Substitutions in a nanobody designed against a Corynebacterium helix-turn-helix protein

The starting design was a 119-residue nanobody modelled against an HTH cro/C1-type domain-containing protein from Corynebacterium, of which the sequence used may represent a single domain. The structures and binding effects described here, however plausible, were computed and not measured.

Target: MAATPRRKTGKPAGDNPELLRLGEHLAERRRELGRLQKETADAAGVSRSTLHAIEHGSSGVRWEKVTAVCGELGLRLLFVEDDREPAAKDAVH

Starting design: ELQLVESGGGLVQAGGSLTVSCAASGFTGIVLISGWSRQAPGKERELVAAIYIPGETEYADTVKGRFTISRDNAKNTLYLQMNSLKPEDTAMYYCAKGFLYEDTIKLYWGQGTQVTVSG

Folding the sequences together gives this model.
């Protein structure tokens, strides 16, 4: 395996393969954009520890935080602008 | 090519139970959102239940306590267990999945399975 281990201590590394894949994708995109974790967390409105947990695929992170980080890193959610709104604005979701 | 195929619909008496399922094939991305919507004739499509990649679920108020969404990631299959069915639950039920492919999240819908609740 490459020199990028997932997790050893602290918040549990997720064992959901899709969360792990998403977390690595977001971390790679953040690094490609030349952004630090703190900078990205601040811009997304999440704590640095929340961003770290997301990047390591940790379970228990709220979907709203995941979407905030995705949006900050330029990943567009085509149908979800506000999870609390009724579906009247976007019948697709 | 991604395909979503719903099955398990049918006719059921009020108070009964039914499980609908959604099999996905041709998938190559990360699934961020899985869910069920429904549409009765002449009405707008409405969200019924969703499960998000962290595991968080969301239900329409009209189905809370009666419906349960679940997924089997190994079989790439999404389920909706519907209990205590009411005539108002009669609708075409559509599976939906939001996939991350490269840097775009795309939402896909299946062709639907009819659920009809009589009585």
């Amino acid at each position: 395996m490459a020199a990028t281990p997932r997790r050893k201590t602290g918040k549990p590394a997720g064992d959901n393969p899709e969360l792990l894949r998403l977390g690595e994708h977001l971390a790679e995109r953040r690094r490609e954009l030349g952004r630090l974790q703190k900078e990205t967390a601040d811009a997304a409105g999440v704590s640095r520890s929340t961003l770290h947990a997301i990047e390591h695929g940790s379970s228990g992170v709220r979907w709203e935080k995941v979407t905030a980080v995705c949006g900050e890193l330029g990943l567009r959610l085509l149908f979800v602008e506000d999870d609390r709104e009724p579906a009247a604005k976007d019948a697709v979701h | 090519e991604l395909q979503l195929v719903e099955s398990g619909g049918g006719l059921v008496q009020a108070g009964g139970s039914l499980t609908v399922s959604c099999a996905a094939s041709g998938f190559t991305g990360i699934v961020l959102i899985s869910g069920w919507s429904r549409q009765a004739p002449g009405k707008e499509r409405e969200l019924v239940a969703a499960i998000y990649i962290p595991g968080e679920t969301e239900y329409a108020d009209t189905v809370k306590g009666r419906f349960t969404i679940s997924r089997d990631n190994a079989k790439n299959t999404l389920y909706l267990q519907m209990n205590s069915l009411k005539p108002e639950d009669t609708a075409m039920y559509y599976c939906a999945k939001g996939f991350l492919y490269e840097d775009t999240i795309k939402l896909y819908w299946g062709q639907g399975t009819q659920v009809t609740v009589s009585g």

Residues are numbered sequentially along each chain, without an antibody numbering scheme. The binder's first two complementarity-determining loops, CDR1 and CDR2, lay against a helical face of the target. Binder residues Leu32, Ile33, Tyr52, Ile53, Pro54 and Glu56 gathered around target Trp63, while Ile30, Leu32 and Ile53 covered target Leu22. The third loop, CDR3, passed target His25 and Arg29 and continued along the target strand from Arg76 to Phe79. Each trial altered the best design so far, called the baseline.

In trial 1, I33F, Y52F and D103N were predicted to impair binding severely. Binder Ile33 and Tyr52 had rested on target Trp63, and Asp103 had formed a salt bridge with target Arg29. A neutral asparagine cannot supply that charge pairing, but the variant could not be placed reliably, and the cause remained open.

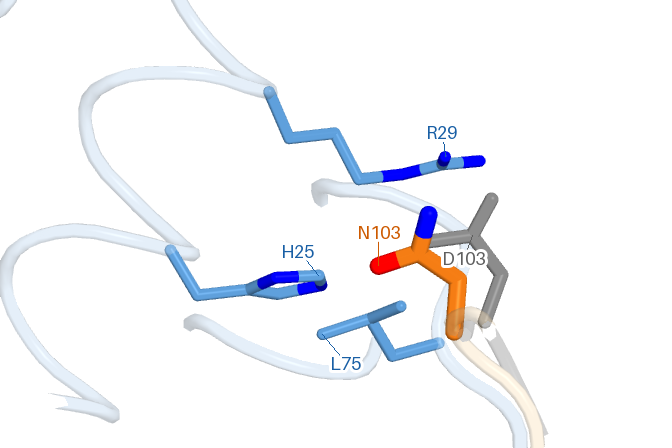
D103N overlaid on the baseline pose near target His25, Arg29 and Leu75, with the old side chain gray, the new one orange and target residues blue. Only one of the repeated predictions is pictured each time, with dashes for its possible hydrogen bonds; the discussion ignores those that don't recur across predictions.

In trial 2, E102G, D103N and L107I gave a much lower predicted affinity and no dependable pose. The original CDR3 residues had met target His25, Arg29 and Phe79, respectively. Removing negative charge near the arginine while loosening the loop with glycine may have unsettled this arrangement.

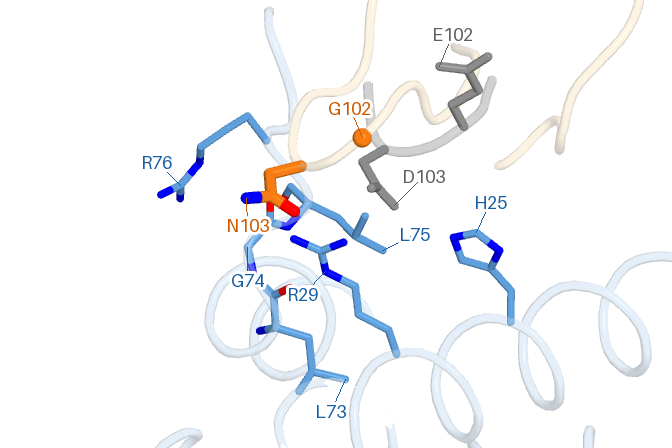
D103N and E102G overlaid on the baseline pose near target His25, Arg29, Leu75 and Arg76.

The trial 3 variant, carrying F27W, G29V and Y52V, was predicted to associate far less readily than the baseline. Binder Phe27 had made no lasting contact, Gly29 had grazed target Arg21, and Tyr52 had lain against target Trp63. Loss of the aromatic ring at position 52 was a plausible cause, although the variant's placement was too uncertain to confirm it.

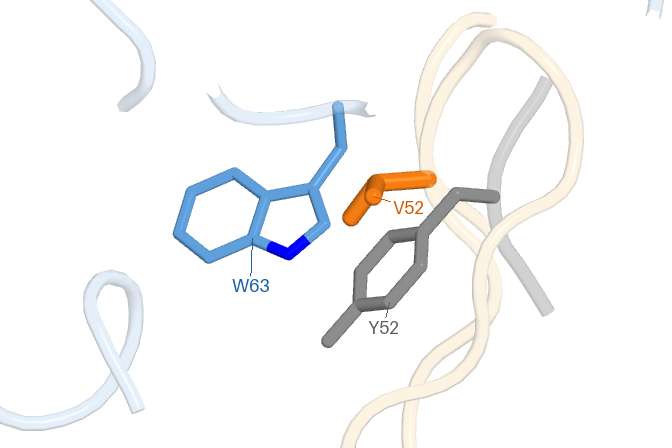
Y52V beside target Trp63.

When introduced in trial 4, P54G, E58K and F99L impaired predicted binding. Of the replaced residues, only Pro54 had touched the target consistently, at Trp63. With no trustworthy pose, the loss of that contact could not be distinguished from indirect effects of the other substitutions.

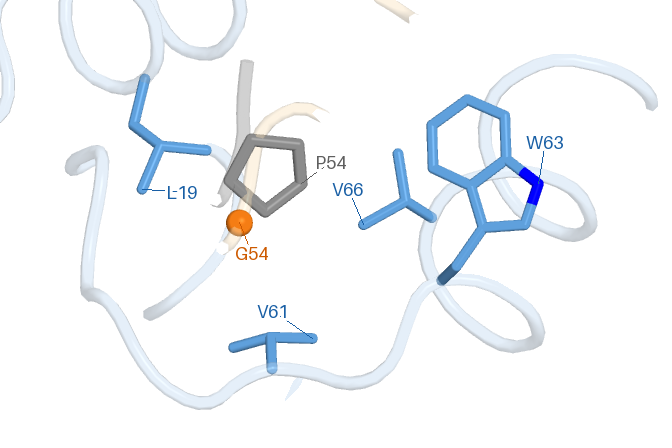
P54G among target Leu19, Val61, Trp63 and Val66.

In trial 5, Y52F, T104I and L107V gave an improved predicted affinity, and all three entered the baseline. Binder Phe52 stayed against target Trp63 without the tyrosine hydroxyl, and the shorter Val107 still reached target Phe79. Ile104 met target Val80, whereas the threonine had met target Leu78, and Asp103 ceased to pack against target Arg29. Isoleucine and valine are nonpolar and favor an extended backbone, which may have suited the hydrophobic target strand, but their contributions were not isolated.

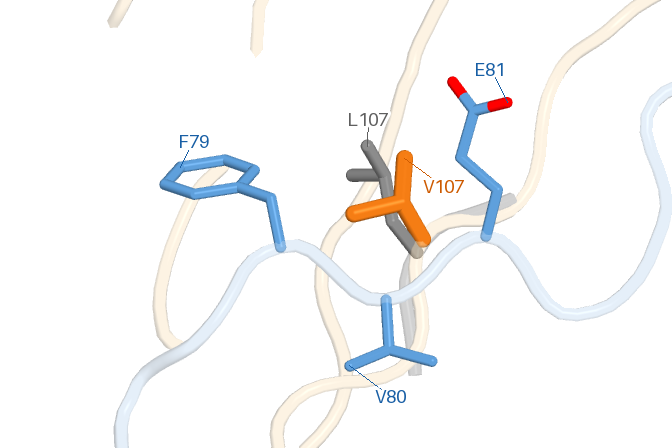
L107V near target Phe79, Val80 and Glu81, with the preceding binder overlaid on the variant's pose.

With T28V, L32I and V107A, the trial 6 variant was expected to associate much less readily, and its position was poorly defined. The backbone of binder Thr28 had hydrogen-bonded to target Arg21, Leu32 had spanned target Leu22 and Trp63, and Val107 had covered target Phe79. Alanine may have been too small, or the different branching of isoleucine may have spoiled the fit.

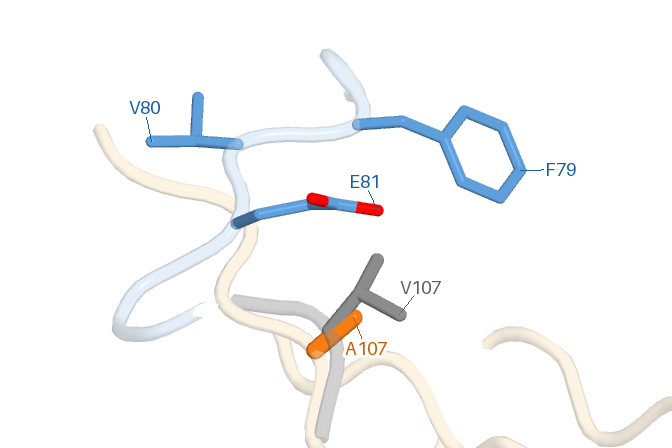
V107A overlaid on the baseline pose near target Phe79, Val80 and Glu81.

In trial 7, E58K, Y101S and D103N weakened modelled binding. Binder positions 58 and 101 had no persistent contacts before or after. Asn103 kept the backbone bond to target Arg76 and traded contact with target Leu75 for His25 and Arg29. The binder shifted, gaining a backbone bond from Val107 to target Leu78 but losing the packing of Ile33 against target Phe79 and of Glu56 against target Arg62. Those losses may have outweighed the gains.

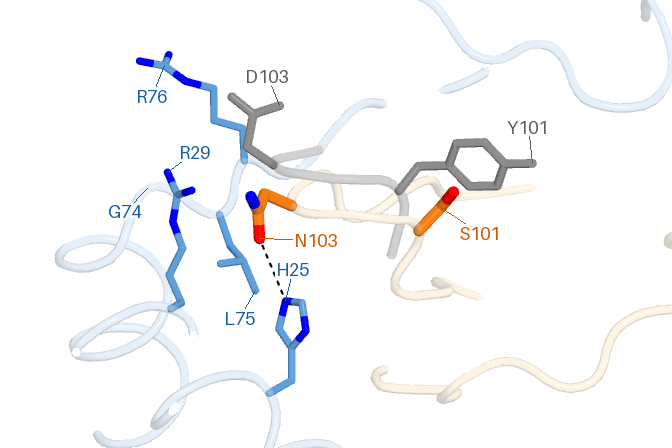
D103N and Y101S near target His25, Arg29, Leu75 and Arg76.

In trial 8, I33F, P54G and K106A raised the computed affinity and were carried forward. Binder Phe33 contacted target Trp63 but, unlike the isoleucine, not Phe79. Gly54 gave up the proline's contacts with target Val61 and Trp63, only brushing target Leu19, and position 106 remained peripheral. The pose moved, and Val107 gained a backbone hydrogen bond to target Leu78, so better strand pairing may have repaid the lost packing. I33F and P54G had each appeared in an unfavorable combination, showing how little a group's result says about one member.

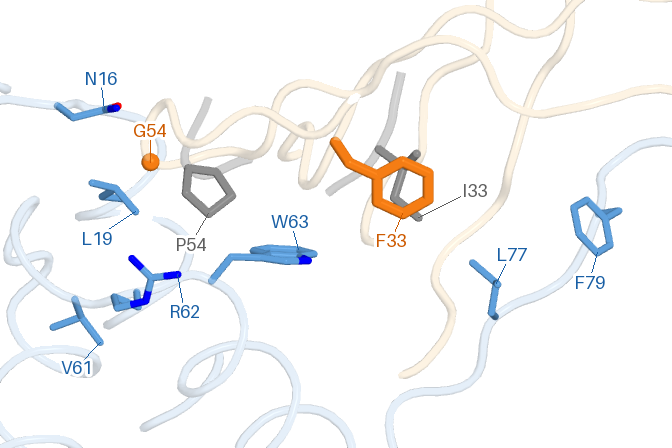
P54G and I33F near target Leu19, Val61, Trp63 and Phe79.

The trial 9 variant, with E58K, F99D and E102S, was predicted to associate more readily and became the baseline. Binder positions 58 and 99 still made no sustained contact, and Ser102 preserved the backbone hydrogen bond to target His25. As the binder resettled, Ile30 reached that histidine and framework Arg71 formed a salt bridge with target Glu18. The benefit therefore seemed indirect, since contacts at the substituted positions did not explain it.

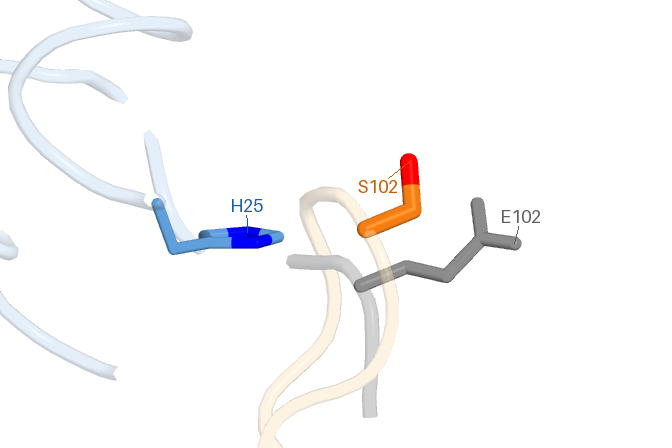
E102S beside target His25.

When introduced in trial 10, G54A, L100E and I104M greatly impaired predicted binding and left no reliable pose. Binder Gly54 had skimmed target Asn16, Glu18 and Leu19. Leu100 had lain against target His25 and Leu75, and Ile104 against target Arg76 and Leu78. Burying a carboxylate in place of leucine would probably be costly, though the other substitutions could also have contributed.

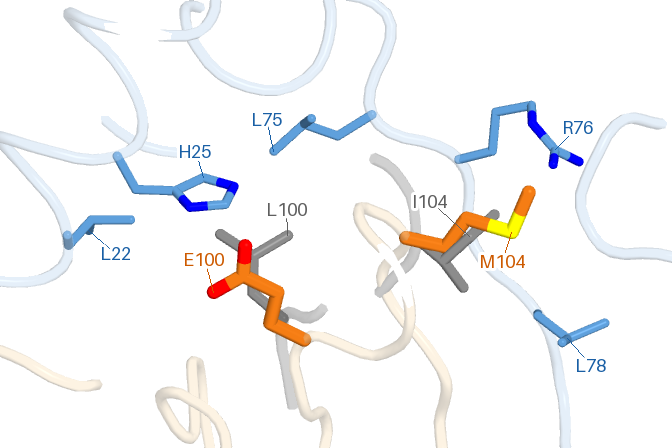
L100E and I104M overlaid on the baseline pose near target His25, Leu75, Arg76 and Leu78.

In trial 11, F52Y, D103T and I104V gave a severely compromised predicted affinity. They restored a hydroxyl beside target Trp63, branched the residue paired with the backbone of target Arg76, and shortened the side chain lying over target Arg76 and Leu78. The complex was too uncertain to show which mattered.

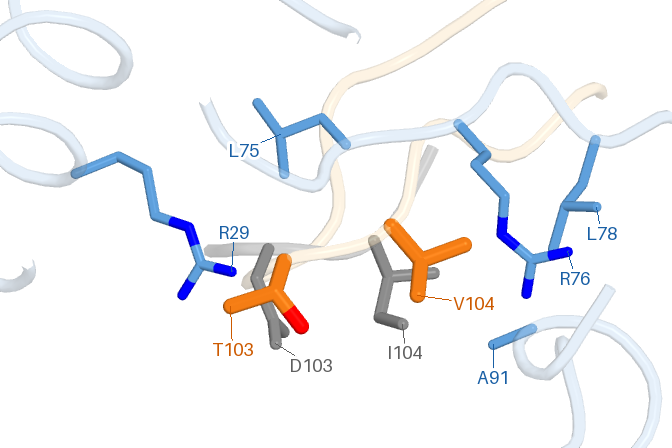
D103T and I104V near target Arg29, Leu75, Arg76 and Leu78.

Bearing T28R, S102N and I104L, the trial 12 variant was expected to associate far less readily. Binder position 28 still only grazed target Arg21, and Leu104 kept the isoleucine's partners, but Asn102 lost the bond to target His25. The salt bridge from Arg71 to target Glu18 and the contact of Ile105 with target Leu75 also disappeared. Asp103 gained a hydrogen bond to target His25 and a salt bridge to target Arg29, apparently too little to compensate.

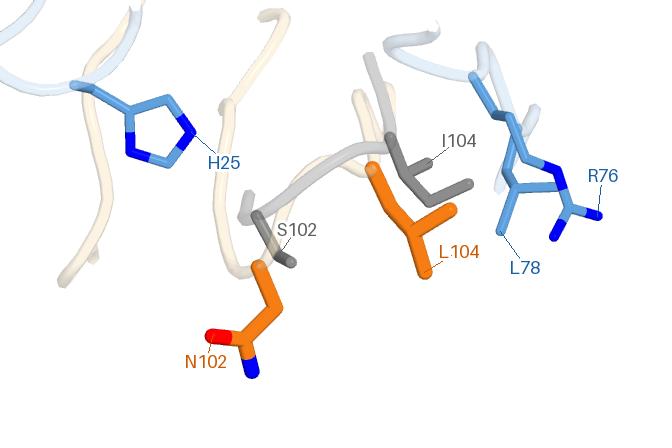
I104L and S102N near target His25, Arg76 and Leu78.

In trial 13, I30T, I105E and V107M sharply weakened modelled binding, with no well-defined complex. Binder Ile30 had fitted against target Arg21, Leu22 and His25. Ile105 and Val107 had paired with the target strand while covering its Leu77 and Phe79. Polar replacements for the isoleucines, especially a charge beside target Leu75 and Leu77, probably suited these surfaces poorly.

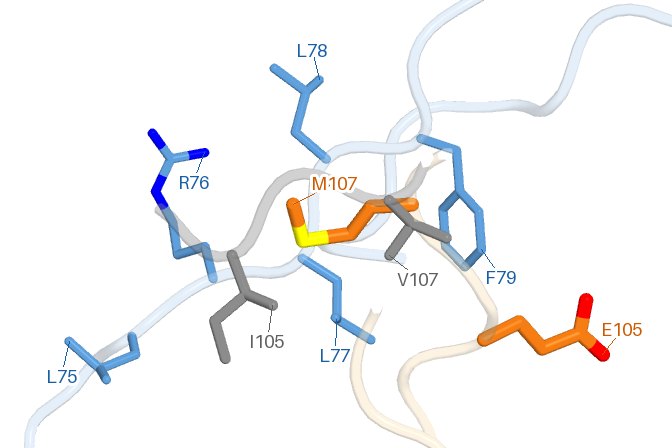
V107M and I105E overlaid on the baseline pose along target Leu75 to Phe79.

In trial 14, G29R, L32I and D103N gave a far lower computed affinity. The substituted positions kept their contacts, and binder Asn103 added one with target Arg29. Elsewhere, Ile30 left target His25, Phe33 left target Trp63, and Glu56 lost its salt bridge to target Arg62. The substitutions may thus have acted by displacing their neighbors.

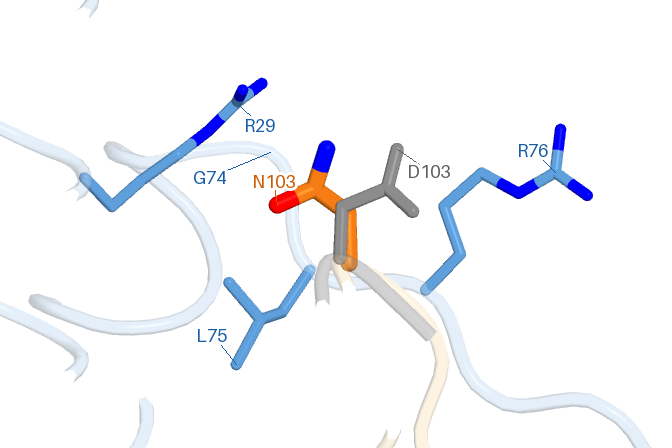
D103N near target Arg29, Gly74, Leu75 and Arg76.

The trial 15 variant, containing G29E, I30Q and F52Y, was predicted to associate much less readily and could not be positioned with confidence. Glutamine replaced a nonpolar contact with target Leu22, and tyrosine returned a hydroxyl near target Trp63. Any attraction between the new glutamate and target Arg21 was seemingly insufficient.

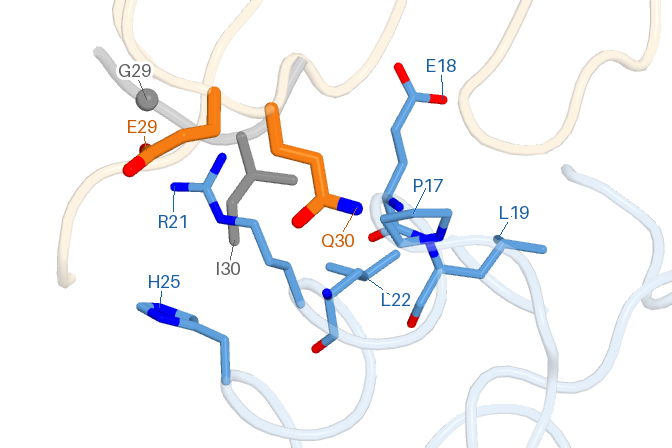
I30Q and G29E overlaid on the baseline pose near target Glu18, Arg21, Leu22 and His25.

When introduced in trial 16, S34M, S102G and D103N impaired predicted binding. Binder position 34 had no regular target partner either way, the backbone bonds to target His25 and Arg76 survived, and Asn103 reached target Arg29. The salt bridge from Glu56 to target Arg62 was lost, a possible explanation that the local contacts did not offer.

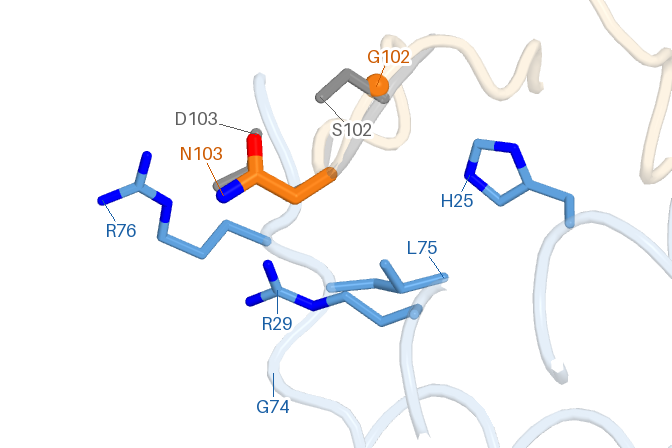
D103N and S102G near target His25, Arg29, Leu75 and Arg76.

In trial 17, G29L, F52L and I105Y gave a greatly reduced predicted affinity and an unresolved pose. They added bulk near target Arg21, removed an aromatic partner of target Trp63, and put a large ring where isoleucine had met target Leu75 and Leu77. Either crowding or lost ring packing could have been responsible.

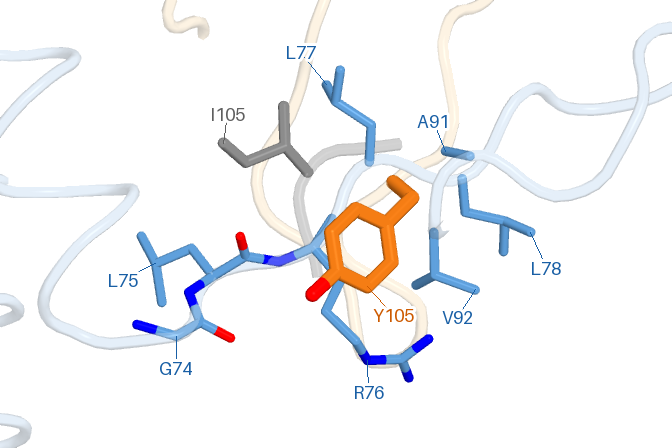
I105Y overlaid on the baseline pose near target Leu75, Arg76, Leu77 and Leu78.

With F52Y, D103E and V107L, the trial 18 variant was expected to associate far less readily, and no convincing pose emerged. It reversed the trial 5 substitutions facing target Trp63 and Phe79, so the result was consistent with a preference for binder Phe52 and Val107. The longer acidic side chain near target Arg76 remained another possible cause.

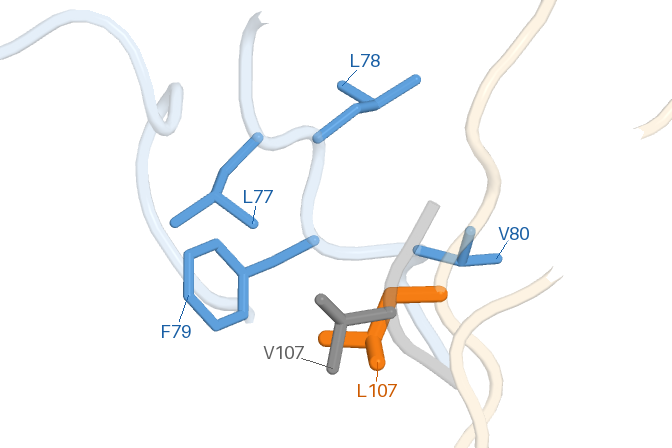
V107L overlaid on the baseline pose along target Leu77 to Val80.

In trial 19, I30Q, E56F and Y108Q severely impaired modelled binding. Binder Glu56 had formed a salt bridge with target Arg62 and a hydrogen bond to the backbone of target Trp63, neither of which a phenyl ring can provide. The glutamines replaced side chains resting on target Leu22 and Val80. Each loss was plausible, but the variant's placement was unreliable.

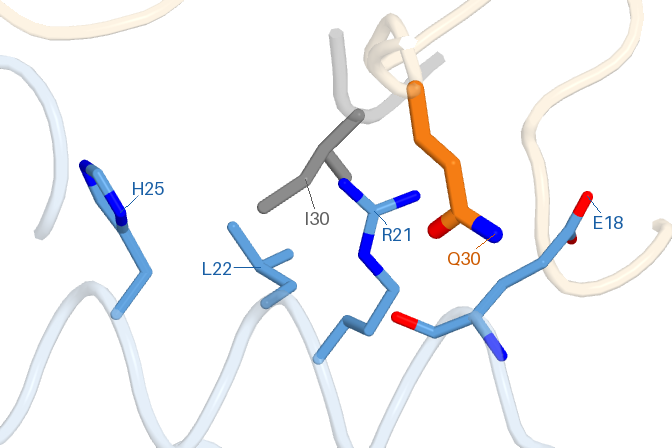
I30Q overlaid on the baseline pose near target Glu18, Arg21, Leu22 and His25.

The best design overall was that of trial 9, which carried I33F, Y52F, P54G, E58K, F99D, E102S, T104I, K106A and L107V. It was predicted to bind far better than the starting design, and its interface was modelled with confidence.

Final design: ELQLVESGGGLVQAGGSLTVSCAASGFTGIVLFSGWSRQAPGKERELVAAIFIGGETKYADTVKGRFTISRDNAKNTLYLQMNSLKPEDTAMYYCAKGDLYSDIIAVYWGQGTQVTVSG

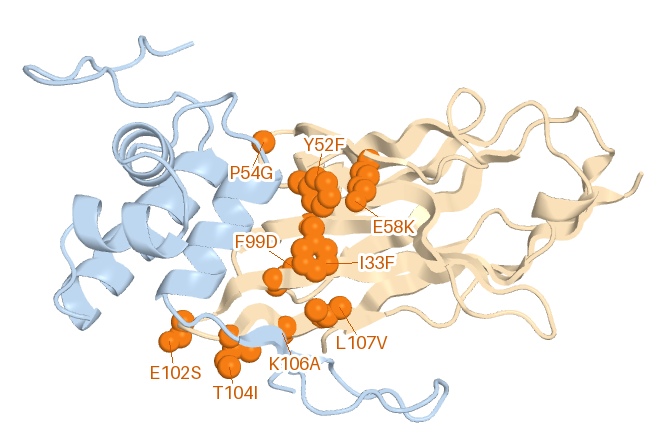
The whole final complex, with the target pale blue, the binder pale orange and side chains that differ from the start shown as orange spheres.

Because substitutions always came in groups, the preferences at single positions remained inferences. On the target's helical face, the predictions favored nonpolar cover: aliphatic binder residues Ile30, Leu32 and Ile53 over target Leu22, and aromatic Phe33 and Phe52 against target Trp63. Polar partners bordered this patch, with binder Glu56 opposite target Arg62, and framework Arg71 and Asn73 opposite target Glu18.

Along the target strand, the predictions favored an extended CDR3 whose Asp103, Ile105 and Val107 paired with the backbone of target Arg76, Leu78 and Val80. Branched nonpolar side chains suited binder positions 104, 105 and 107, flanked by Leu100 against target His25 and Leu75, a backbone bond from Ser102 to target His25, and Tyr108 against target Val80. The predictions disfavored combinations that put polar or charged residues at binder positions 30, 100 or 105, removed the ring at 52 or restored its hydroxyl, resized Val107, or replaced Leu32, Glu56 or Asp103. No variant that gained contact with target Arg29 improved in predicted binding, and the favored design kept the hydrophobic patch, its bordering salt bridges and the strand pairing together.